The target was the ATP-dependent Clp protease proteolytic subunit of Nitratidesulfovibrio vulgaris: MPVPIVIESTGRAERAYDIYSRLLKDRIVLLGTPIDDQVASLICAQLLFLESENPEKEIHMYINSPGGSVTAGMAIYDTMQYINSPVSTLCMGQAASMGALLLAAGAPGLRFSLPHSRIMIHQPSGGFQGQATDIDIQAREVLRLKQSLNAIMSQHTGKPLEQVALDTERDYFMGPEEAQAYGLIDRVLTSRSEATDTISK

The starting design was an 85-residue minibinder: SDEEELEEVYEEFKKVNKKFAEGLYNVLRLMSNKKAPESAKEFFKKIYEFVDDENKEMKKMLELAVEFIDAYEKVFKGGKKDVYW

Here is the predicted structure of the unmutated complex.
Amino acid sequence: MPVPIVIESTGRAERAYDIYSRLLKDRIVLLGTPIDDQVASLICAQLLFLESENPEKEIHMYINSPGGSVTAGMAIYDTMQYINSPVSTLCMGQAASMGALLLAAGAPGLRFSLPHSRIMIHQPSGGFQGQATDIDIQAREVLRLKQSLNAIMSQHTGKPLEQVALDTERDYFMGPEEAQAYGLIDRVLTSRSEATDTISK
Amino acid sequence: SDEEELEEVYEEFKKVNKKFAEGLYNVLRLMSNKKAPESAKEFFKKIYEFVDDENKEMKKMLELAVEFIDAYEKVFKGGKKDVYW
């Protein structure tokens, strides 16, 4: 599928951007797919570049993702926390699994959702094969990741760790208002004017 | 050696922009020892063309990012590394 091209005119000259490069110029990073290593490396590279360009200015992450690889998602998470630029998050469509963790990982007060989004949290999953010892090693690693993910979710939502562990035993779906009450987001936004008037002030 | 080259490139990279170099190193380590994802390298090559030619420091930073990814891949693709197993 070809990437759309956008033409920006300055009166005398025109400059062509692919749509993602044009959005990046406005410090917008799109996470609109399942999360794998390629997506994570691209998102992390974008975050690092934007920090290098202006470490004090906000980065805007737009999320419409079902989640994916825990390891890839953790690279994005760690990079979001590592860089000096505050990262705002906005859910449009869905934020599930690792997508919900990244939504909640936005800068305090800057975690948003549009009104008809679906947000879902649950525990990590995996399948294992091999000799009994290999399966045991792999299962222990998944349980370690589960504990780490629950701790991160507890940190960003303010929910007690034990409550997060209970809530994530099975798929736990929320609308935006429920996600706000849970502590995954700070505000539900209905229009762009609401976002700029409320946030920038 | 490839390890020596990686160290030399990384030290040069850090001299230009320490935070960016350290951030990229951490990302590559988290992605495991598999071939560095092409998407990050392709991104840095593309954005290099969009950076103003007068911003020589940013241009050099992006060049070193690509060189660093290449050097990193040589170490974790070449030779015998017990880390893979």
């Amino acid at each position: 599928m070809p990437v759309p091209i956008v033409i920006e005119s300055t009166g005398r000259a025109e400059r062509a951007y692919d749509i993602y490069s044009r959005l990046l110029k406005d410090r917008i990073v799109l996470l609109g797919t399942p999360i794998d290593d390629q997506v994570a490396s691209l998102i992390c590279a974008q975050l690092l570049f934007l920090e290098s360009e202006n470490p004090e200015k906000e980065i805007h992450m737009y999320i419409n993702s079902p989640g994916g690889s825990v390891t890839a998602g953790m690279a994005i998470y760690d990079t979001m926390q590592y860089i000096n630029s505050p990262v705002s998050t906005l859910c449009m469509g869905q934020a599930a699994s690792m997508g919900a963790l990244l939504l909640a990982a936005g800068a305090p007060g800057l975690r948003f959702s549009l009104p008809h989004s679906r947000i879902m949290i649950h525990q990590p999953s995996g399948g294992f094969q091999g000799q009994a010892t290999d399966i045991d090693i792999q299962a222990r690693e998944v349980l370690r990741l589960k504990q780490s993910l629950n701790a991160i979710m507890s940190q960003h939502t303010g929910k007690p760790l034990e409550q997060v562990a209970l809530d994530t035993e099975r798929d736990y779906f929320m609308g935006p208002e429920e996600a706000q009450a849970y502590g995954l987001i700070d505000r539900v936004l209905t229009s762009r004017s609401e976002a700029t008037d409320t946030i920038s002030k | 050696s490839d390890e020596e080259e990686l160290e030399e490139v990384y030290e040069e990279f850090k001299k230009v922009n320490k935070k960016f170099a350290e951030g990229l190193y951490n990302v590559l380590r988290l992605m495991s020892n598999k071939k560095a994802p092409e998407s990050a390298k392709e991104f840095f090559k593309k954005i290099y063309e969009f950076v103003d030619d007068e911003n020589k420091e940013m241009k050099k930073m992006l060049e070193l990012a690509v060189e660093f990814i290449d050097a990193y891949e040589k170490v974790f693709k070449g030779g015998k590394k017990d880390v893979y197993w």

The site was largely helical, with a hydrophobic stretch formed by target Leu42, Cys44, Ala45, Leu48 and Phe49. The binder's second helix set Phe20 and Leu24 against target Leu48, while its third and fourth gathered Phe43, Ile47, Met58 and Leu62 around target Phe49. Polar target residues flanked this core, among them Asp37, Gln38 and Ser41 in one patch and Arg15 and Asp18 in another. All structures and binding effects described here were computed predictions, not experimental findings.

The first trial made the edit S39V in the binder's third helix, where serine had hydrogen-bonded to target Gln38 and Ser41. Predicted binding after S39V was slightly stronger, and the variant became the working design. Valine gave up those bonds and packed against target Gln38 and Leu42, while binder Lys35 also reached Gln38. A small nonpolar contact apparently served at least as well as the polar ones.

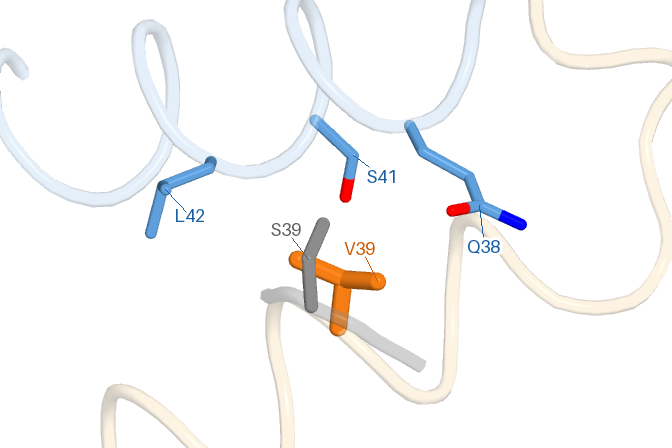
S39V beside target Gln38, Ser41 and Leu42, with the old side chain gray, the new one orange and target residues blue. Each close-up shows one of several predicted models, with close polar atoms joined by dashes; the text counts only contacts that most of the models share.

The second trial introduced L30Q+K35Q+A36Q. Binder Leu30 had rested on target Ala75, Lys35 on Gln38, and Ala36 on Asp37, with a backbone hydrogen bond to Ser41. The prediction was for weakened binding relative to the working design, which was kept. The glutamines formed hydrogen bonds to target Met74, Asp78, Asp37, Ser41 and Gln38, but binder Ser32 lost its bonds to Asp37. The new bonds may not have repaid the cost of stripping water from the amides.

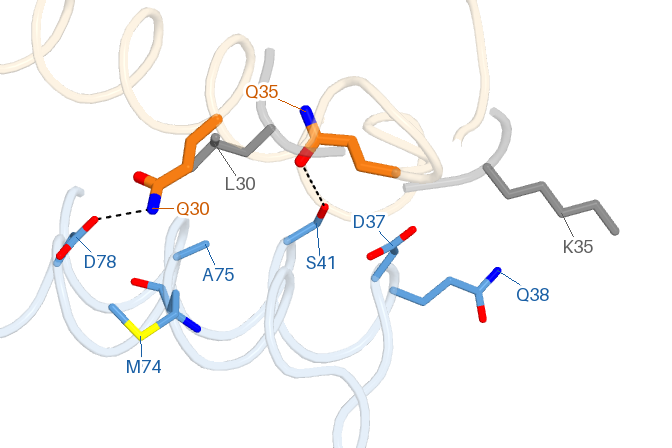
L30Q and K35Q among target Asp37, Gln38, Ser41, Met74, Ala75 and Asp78.

The third trial placed K19H in the second helix, where lysine had only grazed target Glu51 and Tyr82. The edit was favorable for predicted binding and was carried forward. Histidine hydrogen-bonded to both residues and packed against Tyr82, which also bonded to the binder's backbone at His19 and Gly23. A compact ring able to donate and accept hydrogen bonds probably suited this pair better than a flexible lysine.

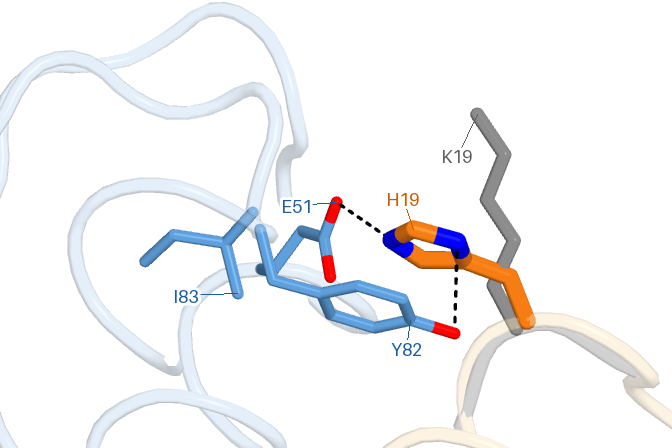
K19H with target Glu51, Tyr82 and Ile83.

The fourth trial, F50L, replaced a third-helix ring that lay against target Arg15, Tyr17 and Ser21. With leucine, the binder was predicted to bind about as before, and the edit was not kept. Leu50 retained the Tyr17 contact and made a backbone hydrogen bond to Arg15, which also formed a salt bridge with binder Asp52. These gains may have offset the reduced packing.

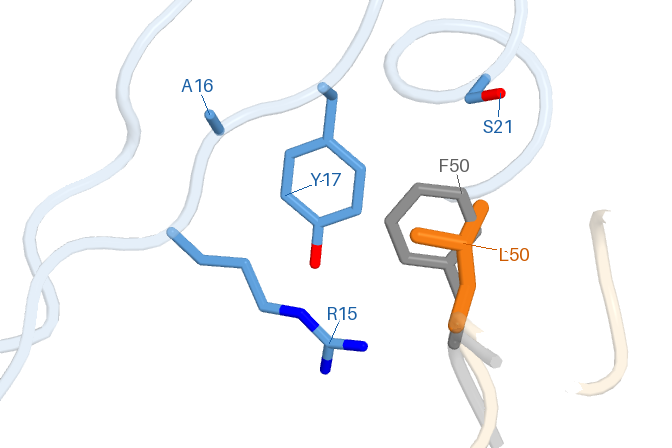
F50L with target Arg15, Ala16, Tyr17 and Ser21.

The fifth trial combined M31F+F50A+M58T. Binder Met31, in a loop, had touched target Asp37; Phe50 had covered Arg15, Tyr17 and Ser21; and Met58 had spanned Phe49, Ser52 and Glu53. Modelled binding after these edits was weaker, and they were dropped. Phe31 spread onto target Ala40, Ser41 and Ala75, but Ala50 kept only a backbone bond to Arg15, Thr58 scarcely reached the target, and binder His19 lost its hydrogen bonds. Shortening two large side chains was a plausible cause, although neither change was isolated.

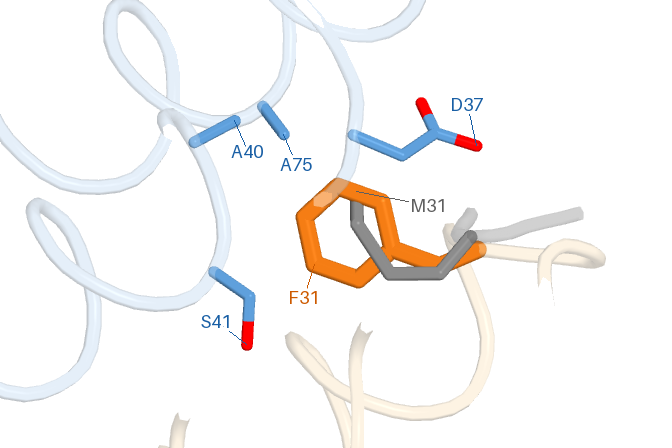
M31F with target Asp37, Ala40, Ser41 and Ala75.

The sixth trial made I47M, where the third helix's isoleucine leaned on target Phe49. The edit was essentially neutral for predicted binding, so the working design stood. Methionine kept that contact and extended to target Leu24. The extra reach perhaps only balanced the cost of ordering a more flexible chain.

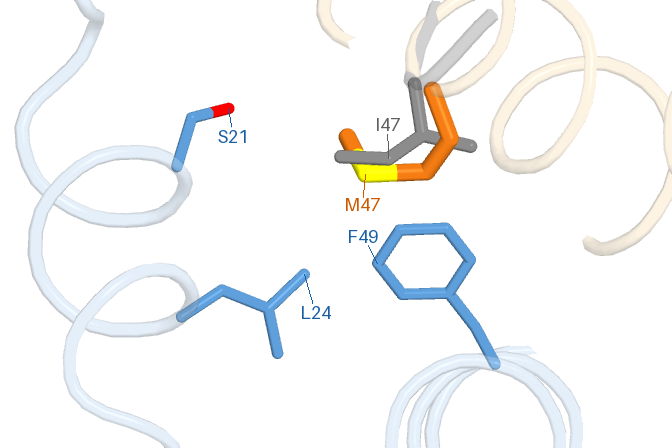
I47M with target Ser21, Leu24 and Phe49.

The seventh trial, V39S, restored serine where valine had met target Gln38 and Leu42. The reverted binder was expected to hold the target much as before, and valine stayed. Serine touched Gln38 without recovering its original hydrogen bonds. The contacts did not explain the tie, which suggested that valine's earlier advantage was marginal or depended on its surroundings.

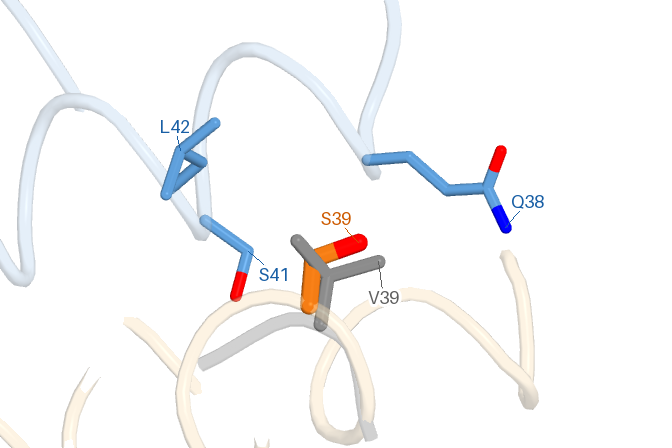
V39S with target Gln38, Ser41 and Leu42.

The eighth trial, M31S, shortened the loop residue that lay against target Asp37. Computed binding after M31S was weaker, and methionine was retained. Serine hardly reached Asp37, and farther away binder Phe50 lost its packing on target Arg15 and Ser21. Bulk at position 31 probably helped seat the loop, even beside a charged residue.

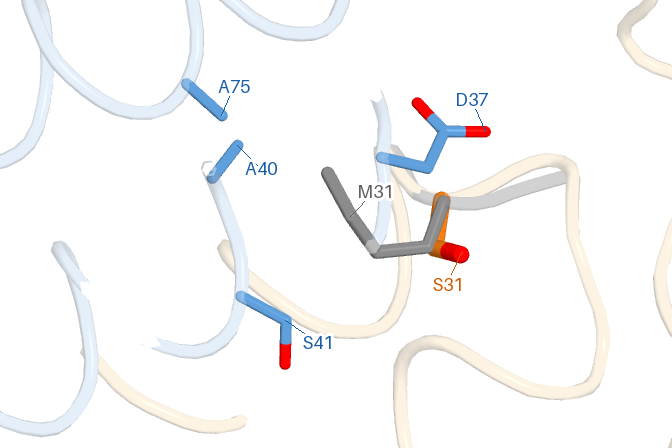
M31S with target Asp37, Ala40, Ser41 and Ala75.

The ninth trial applied F44M+I47F+L62V. Binder Phe44 had sat on target Ala45, and Ile47 and Leu62 on Phe49. Predicted binding fell far below that of the working design, and the set was discarded. The variant could not be placed on the target with confidence, so no new contacts could be read. Redistributing bulk in the core may have spoiled either the fit or the packing of the binder's own helices.

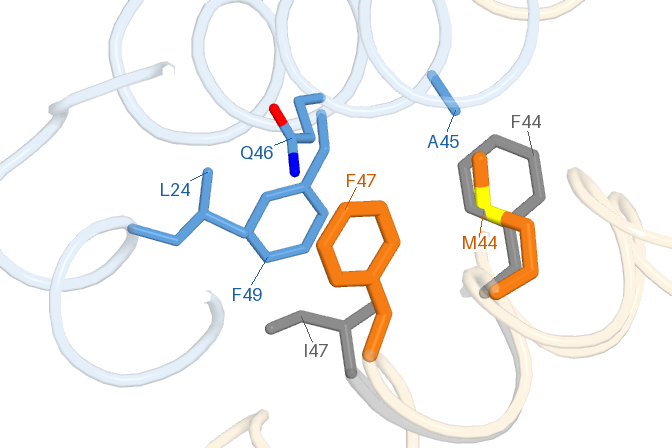
I47F and F44M with target Leu24, Ala45, Gln46 and Phe49.

The tenth trial joined M31F+N33D+I47A. Binder Met31 and Asn33 had both contacted target Asp37, and Ile47 had touched Phe49. The combination was roughly neutral for modelled binding and was not adopted. Phe31 again added target Ala40, Ser41 and Ala75, Asp33 kept the backbone bond to Asp37 and gained a hydrogen bond to Gln38, and Ala47 still met Phe49. A ring at position 31 thus seemed tolerable, though opposing effects could have cancelled.

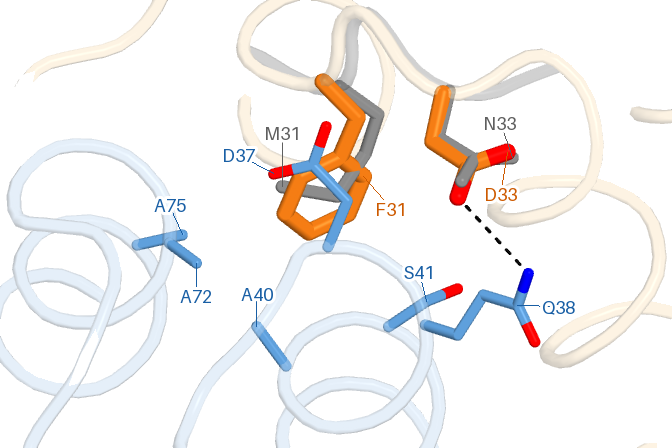
M31F and N33D with target Asp37, Gln38, Ala40, Ser41, Ala72 and Ala75.

The eleventh trial tested I47A alone, trimming the side chain next to target Phe49. Predicted binding after I47A was about the same, leaving the working design unchanged. Even alanine maintained the contact, which implied that this position did not need much bulk.

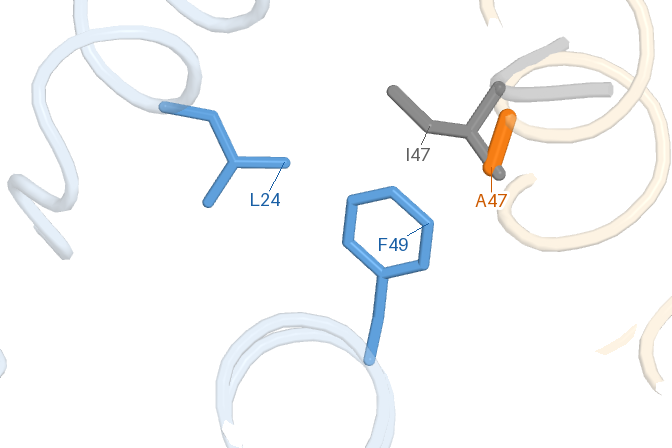
I47A with target Leu24 and Phe49.

The twelfth trial introduced H19G+V39E+W85N. Binder His19 had bonded to target Glu51 and Tyr82, Val39 had packed against Gln38 and Leu42, and the terminal Trp85 had brushed Val70. The prediction was for greatly weakened binding, and the working design was kept. Gly19 was left with only a trace of contact with Tyr82, Glu39 lost Leu42, and Asn85 found no stable partner. Hydrogen bonds from binder Gly23 and Ser32 also disappeared. Given the third trial, removing histidine probably contributed, but its share could not be separated.

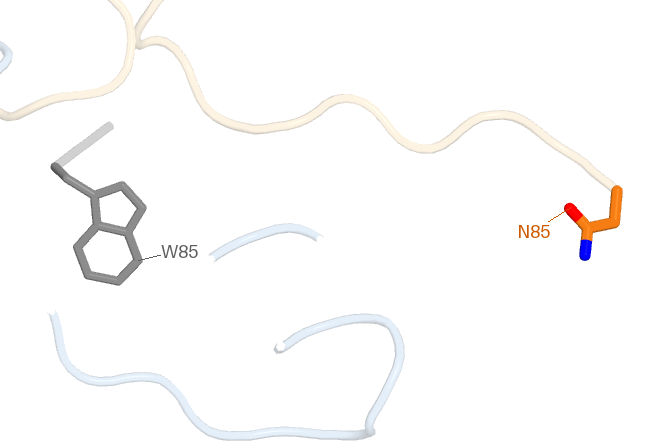
W85N, with the old binder laid onto the new pose and no target residue near enough to draw.

The thirteenth trial combined L30M+I47M+F50L. Binder Leu30 had contacted target Ala75, Ile47 had met Phe49, and Phe50 had lain across Arg15, Tyr17 and Ser21. The set was slightly favorable for predicted binding and entered the working design. Met30 added target Met74, Met47 added target Leu24, and Leu50 made a backbone bond to Arg15. Since I47M and F50L had each been neutral alone, the gain may have come from the longer nonpolar reach of Met30 or from the edits acting together.

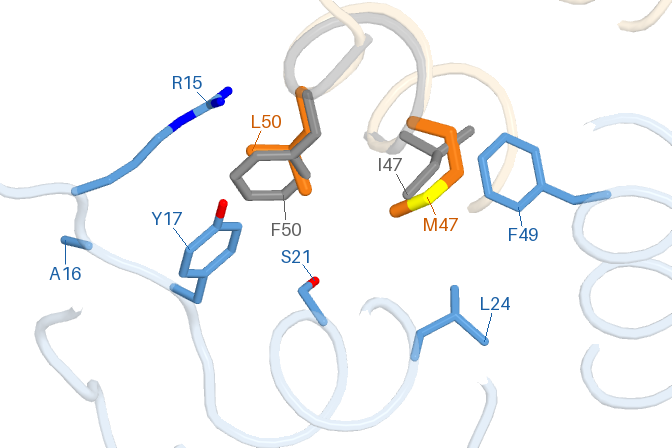
F50L and I47M with target Arg15, Ala16, Tyr17, Ser21, Leu24 and Phe49.

The fourteenth trial made M30S+V39L+M47A. Binder Met30 had packed against target Met74 and Ala75, Val39 against Gln38 and Leu42, and Met47 against Leu24 and Phe49. With these edits, the binder was predicted to hold the target more loosely, and they were set aside. Ser30 only skimmed Ala75, Leu39 kept just Gln38, and Ala47 just Phe49. Because alanine at position 47 had been tolerated earlier, lost nonpolar packing at position 30 or 39 seemed the likelier cause.

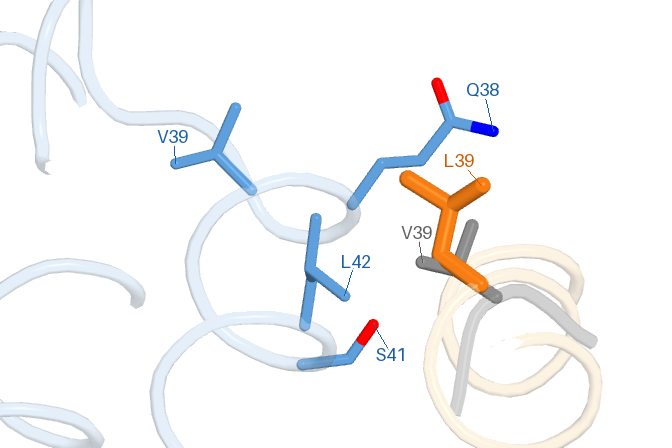
The binder's V39L with the target's Gln38, Val39, Ser41 and Leu42.

The fifteenth trial, V39I, added a carbon to the side chain lying against target Gln38 and Leu42. Computed binding after V39I was about the same, and valine remained. Isoleucine touched the same residues, presumably because it shares valine's branching near the backbone and its extra length offered little.

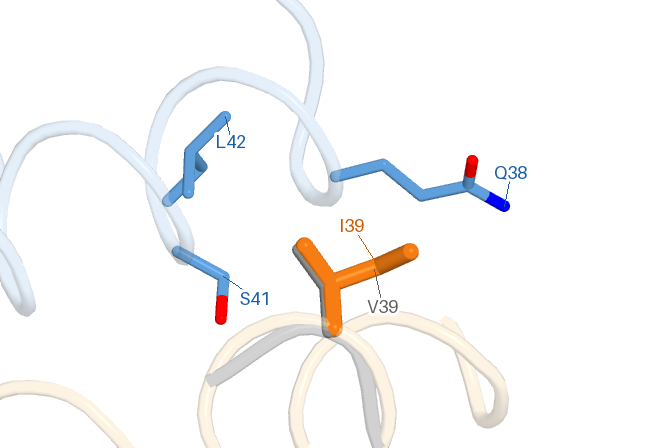
V39I with target Gln38, Ser41 and Leu42.

The best design carried K19H+L30M+S39V+I47M+F50L, had a confidently modelled interface, and was predicted to bind far better than the start. Its sequence was: SDEEELEEVYEEFKKVNKHFAEGLYNVLRMMSNKKAPEVAKEFFKKMYELVDDENKEMKKMLELAVEFIDAYEKVFKGGKKDVYW

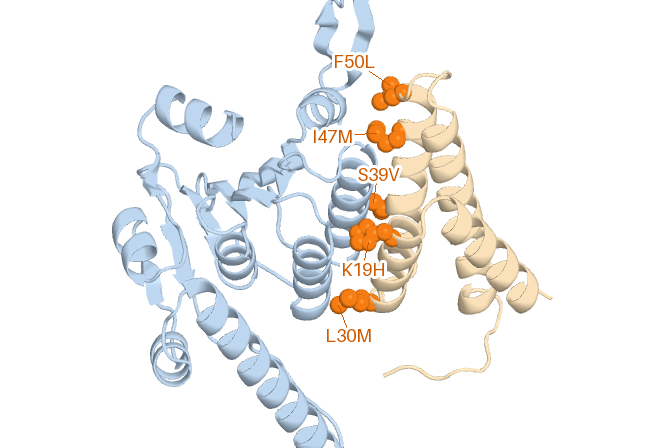
The final complex, with the target pale blue, the binder pale orange and the side chains that differ from the start as orange spheres.

Overall, the predictions favored a nonpolar core with polar anchors at its edges. Binder Phe20, Val27, Phe43, Phe44, Met58 and Leu62 covered the target helix from Leu42 to Glu53, although none was tested singly. The clearest individual gain came from histidine at binder position 19, facing target Glu51 and Tyr82. Elsewhere on the binder, the models favored methionine or leucine at 30 near target Ala75, a bulky residue at 31 with Ser32 bonded to target Asp37, and, narrowly, valine or isoleucine at 39. Position 47 accepted alanine, isoleucine or methionine, and 50 accepted leucine or phenylalanine. The predictions disfavored serine at 31, along with combinations that put polar residues at 30, removed His19, shortened both 50 and 58, or reshaped 44, 47 and 62 at once.